# Mutations in a minibinder against 5-formyltetrahydrofolate cyclo-ligase

The target was 5-formyltetrahydrofolate cyclo-ligase from Pediococcus argentinicus.

Target sequence: MNKKDFRVKQISALKEFSTDNRKMESKQILDSLFQSESWKSAQTVATTLSDDLEFDTKPVIQQAQLENKTIVVPRTTIAGRKMFFNALTANTRLERTKFGILEPVGEDTVEPEQIDLIVVPGLGFETKTGFRVGFGAGYYDRYLADYNGKTVGLALTPQLLEKPEWPVDGFDIDLEQIISKDGVVYEK

Starting binder sequence: QSTSSFAATLLKELLEDAGVSKKMIKKFMKAVEKDDEEALAKAIEEISDENSEYAWIARMLFYIFI

Computed backbone of the complex, before any changes:
């Protein structure tokens, strides 16, 4: 199955995943994340501003704020397919791109070396290798190539795979941890 | 890479369930068949612009194709 076909399949599966199961699994995943050493030792955490069918990252942001951690959130350029992380503060203005993606406005960029933990989004996470299929533009794969900190994938049941259903190429980056409702199911 | 007939069927179902018009679905699926990134981006933008209720599906299409 090619990556585009896999992405279509996964979005359909996430749409059909029940609200009750999503809520229950999200609580279990977040509990495991917040008790992890990767989380406890992190001062600066990168995460998405989630929408719709994505894993809900609002509780990640809320918990980081309660613990006085710095949260950084992504903005992108279409030209060059570059991604940056900007600090999210009370003064940060958010806007939607022409494709409806919520992003911070401005140039308050935080360098990769300053980010201790990245919560990496994905449509599928392979539990034996730590590989993922992300979104089509490859923003995270390119960003992670030069990132030396910790990474974690937060995986609902439809996103967990015991074997690859997609072709892995030489530019794919494996994660350090994958957390599911059952706790840490992959660690590098 | 071209989209399989199985994935094309799922895409049509997702768009129909989201309430996207038959005209926009046809236009989008034509862009998918051509495997033309510029045509896909334009079609997704038009879906997003047509109705705020389509914003979520436009974001998902962006994630798949862009």
């Amino acid at each position: 199955m090619n990556k585009k076909d896999f992405r279509v399949k996964q979005i359909s599966a996430l749409k059909e995943f029940s609200t009750d199961n999503r809520k229950m699994e999200s609580k279990q995943i977040l509990d495991s994340l917040f008790q992890s050493e990767s989380w406890k030792s992190a001062q600066t955490v990168a995460t998405t501003l989630s929408d719709d069918l994505e894993f809900d990252t609002k509780p990640v942001i809320q918990q980081a704020q309660l613990e006085n951690k710095t949260i950084v959130v992504p903005r992108t350029t279409i030209a060059g397919r570059k991604m940056f992380f900007n600090a999210l503060t009370a003064n940060t203005r958010l806007e939607r791109t022409k494709f409806g993606i919520l992003e911070p406005v401005g140039e308050d960029t935080v360098e990769p070396e300053q980010i201790d933990l990245i919560v990496v989004p994905g449509l599928g996470f392979e539990t034996k290798t730590g590989f993922r299929v992300g979104f089509g533009a490859g923003y995270y794969d390119r960003y992670l190539a030069d990132y030396n900190g910790k990474t974690v994938g937060l995986a609902l049941t439809p996103q967990l795979l015991e074997k690859p259903e997609w072709p892995v190429d030489g530019f794919d980056i494996d994660l350090e941890q994958i957390i599911s409702k059952d706790g840490v199911v992959y660690e590098k | 890479q071209s989209t399989s007939s199985f994935a094309a069927t799922l895409l049509k179902e997702l768009l129909e369930d989201a309430g996207v018009s038959k005209k926009m679905i046809k236009k989008f699926m034509k862009a998918v068949e051509k495997d033309d990134e510029e045509a896909l981006a334009k079609a997704i933008e038009e879906i997003s612009d047509e109705n705020s209720e389509y914003a979520w599906i436009a974001r998902m299409l962006f994630y798949i194709f862009i």

Nothing was measured experimentally; all structures and effects on binding were computed predictions.

## L11F, D35S and I66V

In the starting binder, the first baseline, L11 of helix 1 lay against target V8, while loop residues D35 and I66 made a salt bridge to target K4 and a backbone hydrogen bond to target R81, respectively. Following L11F, D35S and I66V, the target was predicted to be bound far worse. The candidate could not be placed reliably and was dropped. Crowding at position 11 or loss of the charge pair may have contributed.

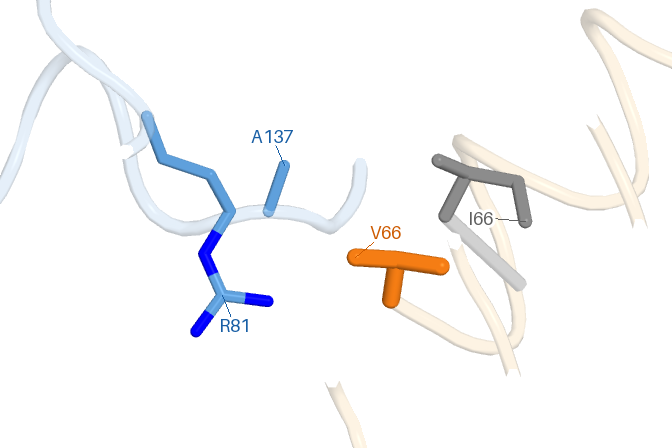
I66V near target R81 and A137, with the old side chain gray, the new one orange and target residues blue. Here and below, any dashes link polar atoms that lie close in one sampled model; the text counts only contacts that most of the models share.

## L10T, I64L and I66Q

The binder was altered by L10T, I64L and I66Q. L10 in helix 1 had touched target V8 and S12, I64 in helix 4 target R7, V8 and I11, and I66 target R81. The predicted grip tightened, and this candidate became the baseline.

T10 retained only target V8, L64 kept the same partners, and Q66 merely grazed target R81 and A137. Binder F6 gained target D5 and K9, while binder Q1, S4 and A7 lost contacts. Leucine's different branching may have suited the target helix, but no mutation could be credited individually.

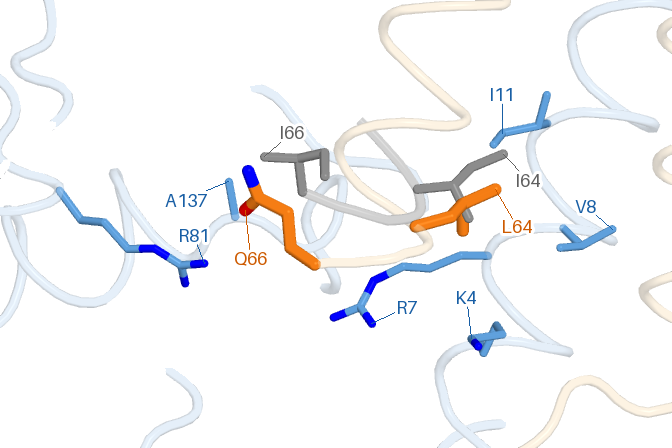
I64L and I66Q with target K4, R7, V8, I11, R81 and A137.

## F6L, L14M and L64F

In helix 1, F6 rested on target D5 and K9, and L14 on target S12 and K15; L64 met target R7, V8 and I11. The binder bearing F6L, L14M and L64F was predicted to fall far below the baseline. No dependable complex emerged, possibly because a ring was too bulky at position 64.

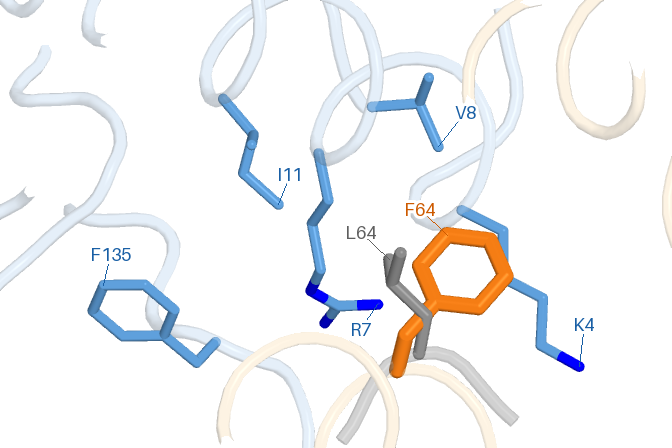
L64F among target K4, R7, V8, I11 and F135.

## A58V, F62Y and Y63L

Three changes were made to helix 4: A58V, F62Y and Y63L. A58 and F62 had contacted target F99, and Y63 target F135 and A137. The outcome for predicted binding was a steep decline.

V58 and Y62 both held target F99, Y62 added target I101, and L63 kept only target F135. Contacts elsewhere shifted in both directions. Removing the ring at position 63 may have mattered, but the contacts did not explain so large a loss.

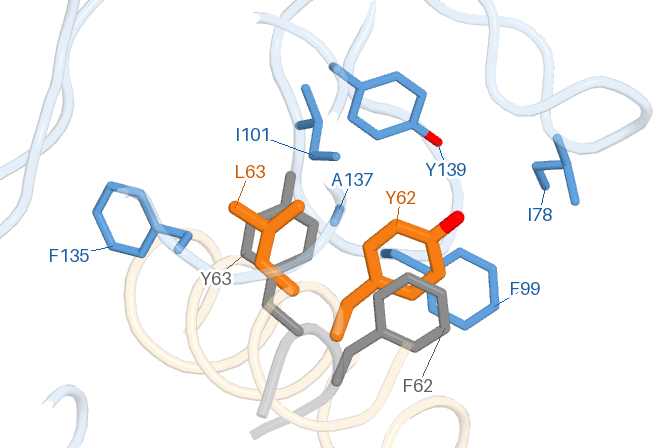
Y63L and F62Y near target F99, I101, F135 and A137.

## L14M, R59I and L64W

R59 in helix 4 formed salt bridges with target D51 and D52, hydrogen-bonded to the target F99 backbone and lay against target F99 and I101. Binder L14 and L64 faced the target's N-terminal helix. Following L14M, R59I and L64W, the target was expected to be bound far worse than by the baseline. No credible binding mode was found. Isoleucine could not replace arginine's charge pairing, and tryptophan may have overfilled position 64.

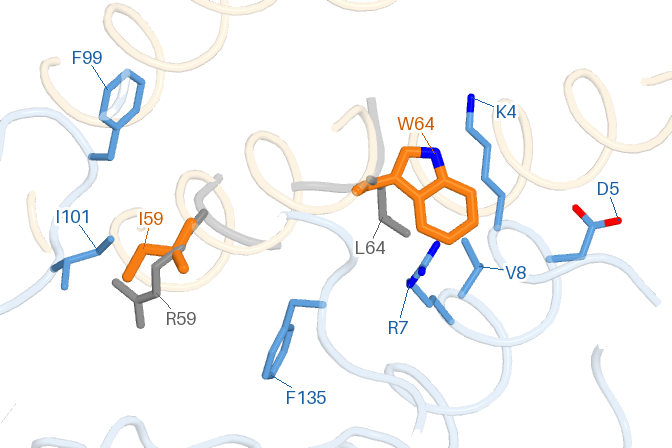
L64W and R59I with target R7, V8, F99 and I101.

## F6Y, Y63F and F65Y

The binder was altered by F6Y, Y63F and F65Y, each adding or removing a hydroxyl. F6 had touched target D5 and K9, and Y63 target F135 and A137, while F65 in helix 4 had skimmed target K4. The modelled grip loosened, and the baseline stood.

Y6 lost target D5, F63 added target I101, and Y65 settled against target K4. Binder Q1 and A7 also regained contacts, so the contacts offered no clear reason for the decline.

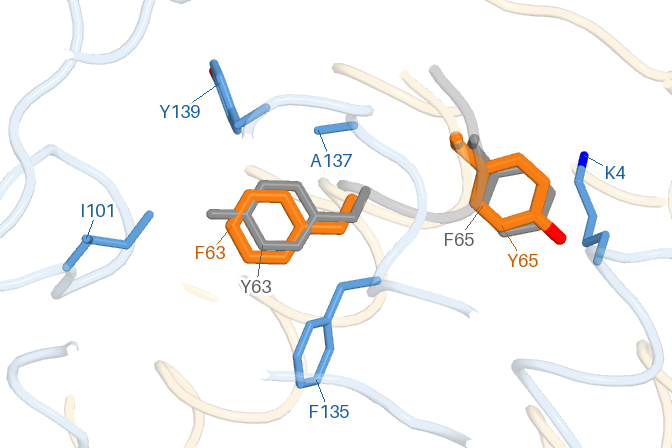
Y63F and F65Y with target K4, I101, F135 and A137.

## A18K, W56F and M60F

A18 in helix 1 had no lasting target contact. In helix 4, W56 touched target K15, D52 and L53, and M60 target I11 and F135. The binder bearing A18K, W56F and M60F outperformed the baseline in the predictions, and all three mutations were carried forward.

K18 formed a salt bridge with target D52. F56 lay among target I11, D51, D52, L53, E54 and F135, and F60 against target R7 and I11. Binder D17 and R59 gained salt bridges to target K15 and E54, respectively, although binder R59, Y63 and L64 gave up other interactions. Charge complementarity with the acidic loop and better seated rings were both plausible causes, but could not be separated.

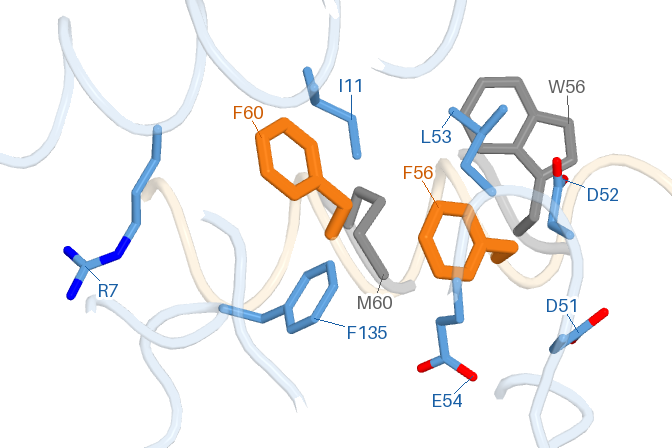
W56F and M60F with target R7, I11, D51 to E54 and F135.

## F28I, E45P and S48T

The next changes were F28I, E45P and S48T. F28 in helix 2 had no stable partner on the target; in helix 3, E45 had paired with target K98, and S48 had touched target F99. The result was a large decline in computed binding.

I28 remained unengaged, P45 scarcely reached target K98, and T48 lost its contact, despite some gains elsewhere. Proline removed the charge and, lacking a backbone amide hydrogen, probably disturbed the helix.

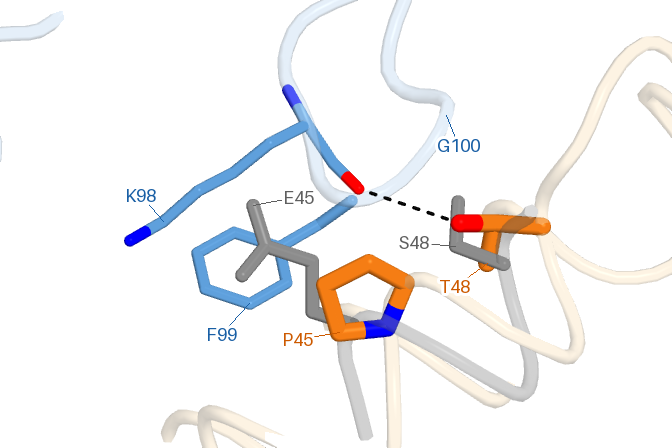
S48T and E45P near target K98, F99 and G100, with the old binder superposed on the new pose.

## E45P, A55S and Y63L

Binder E45 formed a salt bridge with target K98; in helix 4, A55 brushed target F99 and G100, and Y63 met target A137. Following E45P, A55S and Y63L, the target was predicted to be held far more weakly than by the baseline. The binder's placement was uncertain. E45P and Y63L had both appeared in earlier losses, making them suspects, though neither was tested alone.

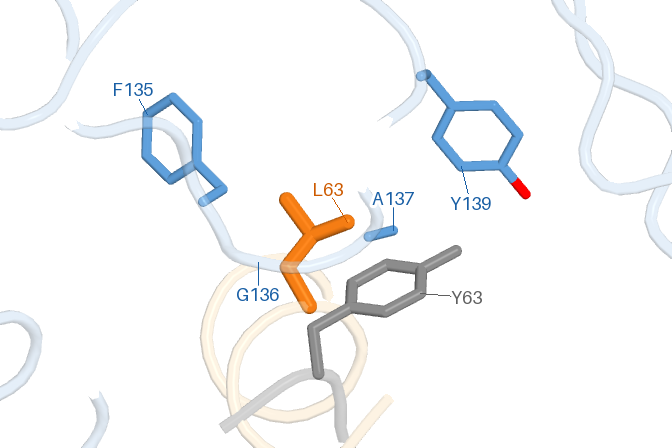
Y63L beside target F135, G136, A137 and Y139.

## L14T, F56R and A58M

The binder was altered by L14T, F56R and A58M. L14 had touched target K15, and A58 target F99, while F56 had spanned the target's I11, F135 and acidic loop. The predicted grip loosened greatly, leaving no trustworthy complex. Despite the nearby acids, arginine may have been a poor substitute for a ring that also covered nonpolar surface.

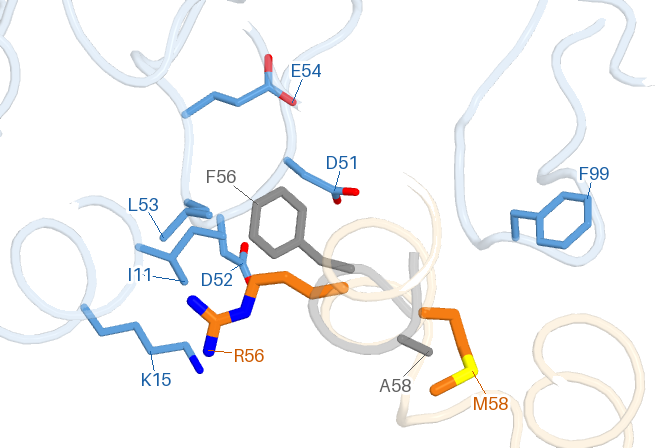
F56R and A58M with target I11, K15, D51 to E54 and F99.

## T3V, L11A and F60M

T3 in the binder's opening loop lightly touched target K4, L11 met target V8, and F60 met target R7 and I11. The binder bearing T3V, L11A and F60M was predicted to underperform the baseline by a wide margin, and its position was unresolved. Methionine had been accommodated at position 60 in earlier baselines, which suggested that shortening L11 contributed.

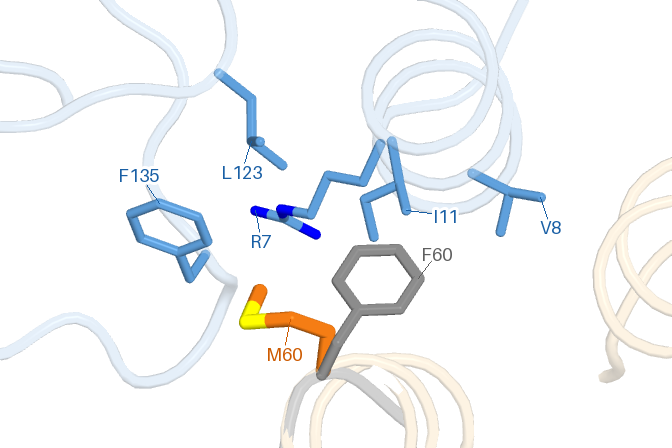
F60M among target R7, V8, I11, L123 and F135.

## F56R, A58V and F60Y

Helix 4 received F56R, A58V and F60Y. Both phenylalanines had contacted target I11, with F56 also lining the acidic loop, and A58 had faced target F99. The outcome for modelled binding was a sharp decline, without a reliable structure. A charge and a hydroxyl may have been costly to bury near target I11.

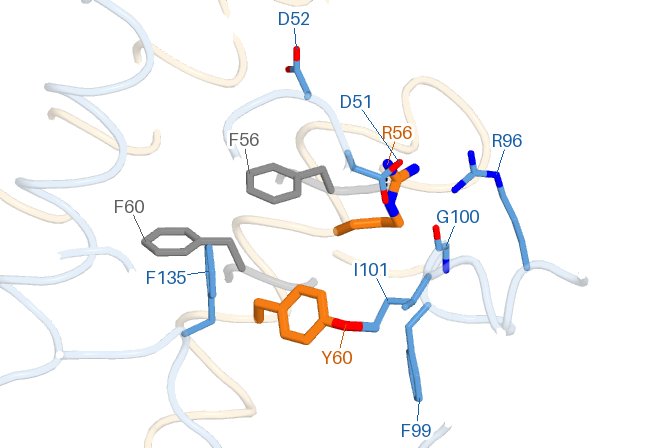
F56R and F60Y with target D51, D52, F99, I101 and F135.

## F60Q, F62N and F65Y

Binder F60 rested on target R7 and I11, and F62 on target F99, whereas F65 hardly reached target K4. Following F60Q, F62N and F65Y, the target was expected to be bound much less well than by the baseline. New contacts could not be assigned with confidence. Exchanging two rings for polar amides probably removed hydrophobic packing on both flanks of helix 4.

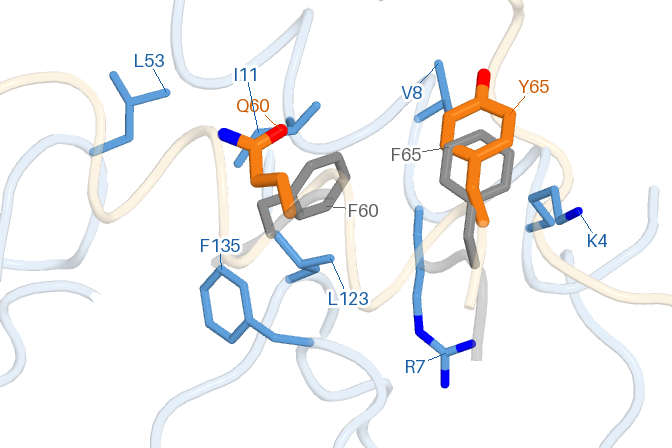
F60Q and F65Y near target K4, R7, I11 and F135, with the candidate superposed on the baseline's pose.

## E53D, F56V and F60I

The binder was altered in helix 4 by E53D, F56V and F60I. E53 had grazed target D52, F56 had reached from the acidic loop to target I11 and F135, and F60 had met target R7 and I11. The computed grip loosened markedly.

D53 made no persistent contact, V56 retained only target D51 and D52, and I60 touched target I11 and F135. Binder Y63 and L64 regained target F135 and I11, respectively. Hydrophobicity alone seemed insufficient, perhaps because these smaller, beta-branched residues filled the site less well.

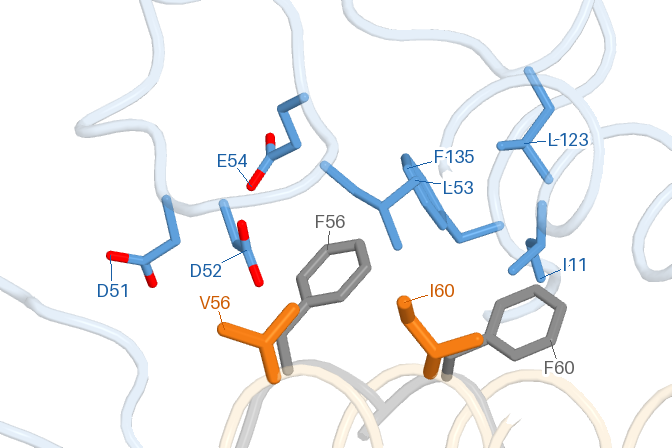
F56V and F60I with target I11, D51 to E54 and F135.

## I44Y, E53K and L64D

I44 in helix 3 lay against target F99, binder E53 was at the edge of target D52, and L64 contacted target K4, R7 and V8. The binder bearing I44Y, E53K and L64D fell far short of the baseline in predicted binding, with no convincing placement. Aspartate may have been unfavorable against target V8 despite the neighboring positive charges, or tyrosine too large at position 44.

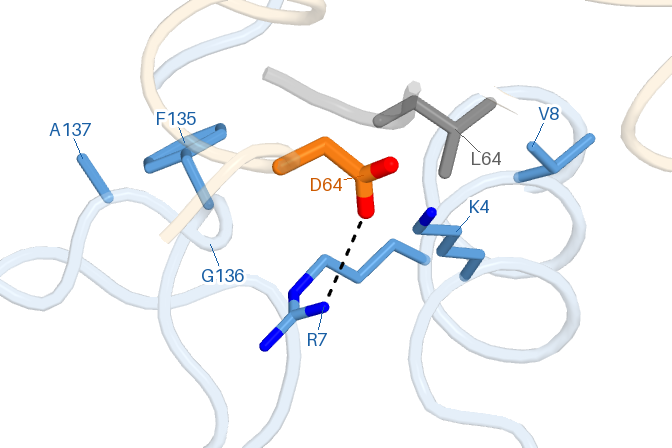
L64D near target K4, R7, V8 and F135.

## L14F, S48T and E53K

The mutations L14F, S48T and E53K were made at residues that had touched target K15, F99 and, marginally, D52, respectively. The outcome for predicted binding was a large decline.

F14 reached target I11, K15 and L53, T48 kept target F99, and K53 found no steady partner. Binder F60 gained target V8, while binder F6 lost target D5. These contacts did not account for the result.

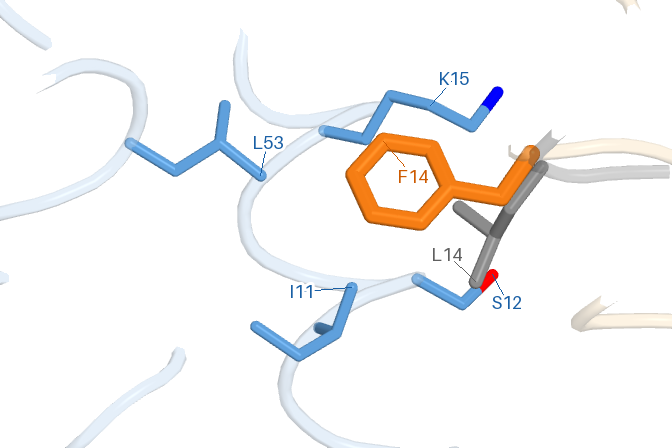
L14F with target I11, S12, K15 and L53.

## The resulting design and the target's preferences

The best design carried L10T, A18K, W56F, M60F, I64L and I66Q. It was predicted to bind far better than the starting binder, through a confidently modelled interface.

Final binder sequence: QSTSSFAATTLKELLEDKGVSKKMIKKFMKAVEKDDEEALAKAIEEISDENSEYAFIARFLFYLFQ

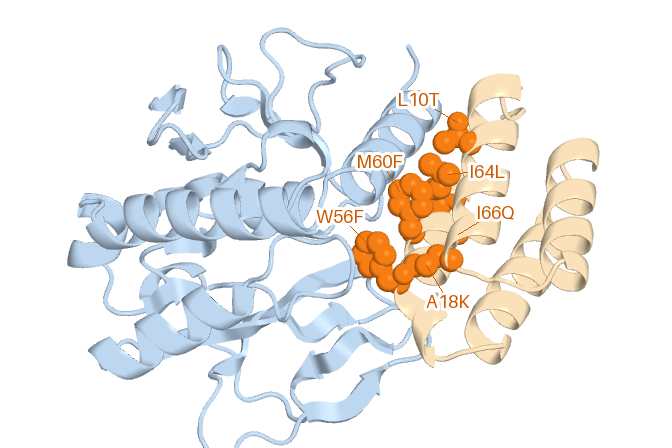
The final complex, with the target pale blue, the binder pale orange and the mutated side chains as orange spheres.

Because mutations always came in groups, preferences at single positions remained inferences. The predictions favored an interface centered on binder helix 4, with phenylalanines at 56 and 60 around target I11, leucine at 64 against target K4, R7 and V8, and tyrosine at 63 beside target A137. Binder I44, S48, A58 and F62 surrounded target F99 with a mixture of small and hydrophobic side chains, while binder F6, T10, L11 and L14 followed the target's N-terminal helix. Around this packing, the favored charges were complementary: binder K18 and R59 toward target D52 and E54, and binder D17 and E45 toward target K15 and K98.

The predictions disfavored candidates that put polar or smaller aliphatic residues in place of binder F56 and F60, a ring or an acid at 64, leucine at 63, isoleucine at 59 or proline in helix 3, as well as those that replaced L11 or L14. Additional contacts alone did not ensure better predicted binding.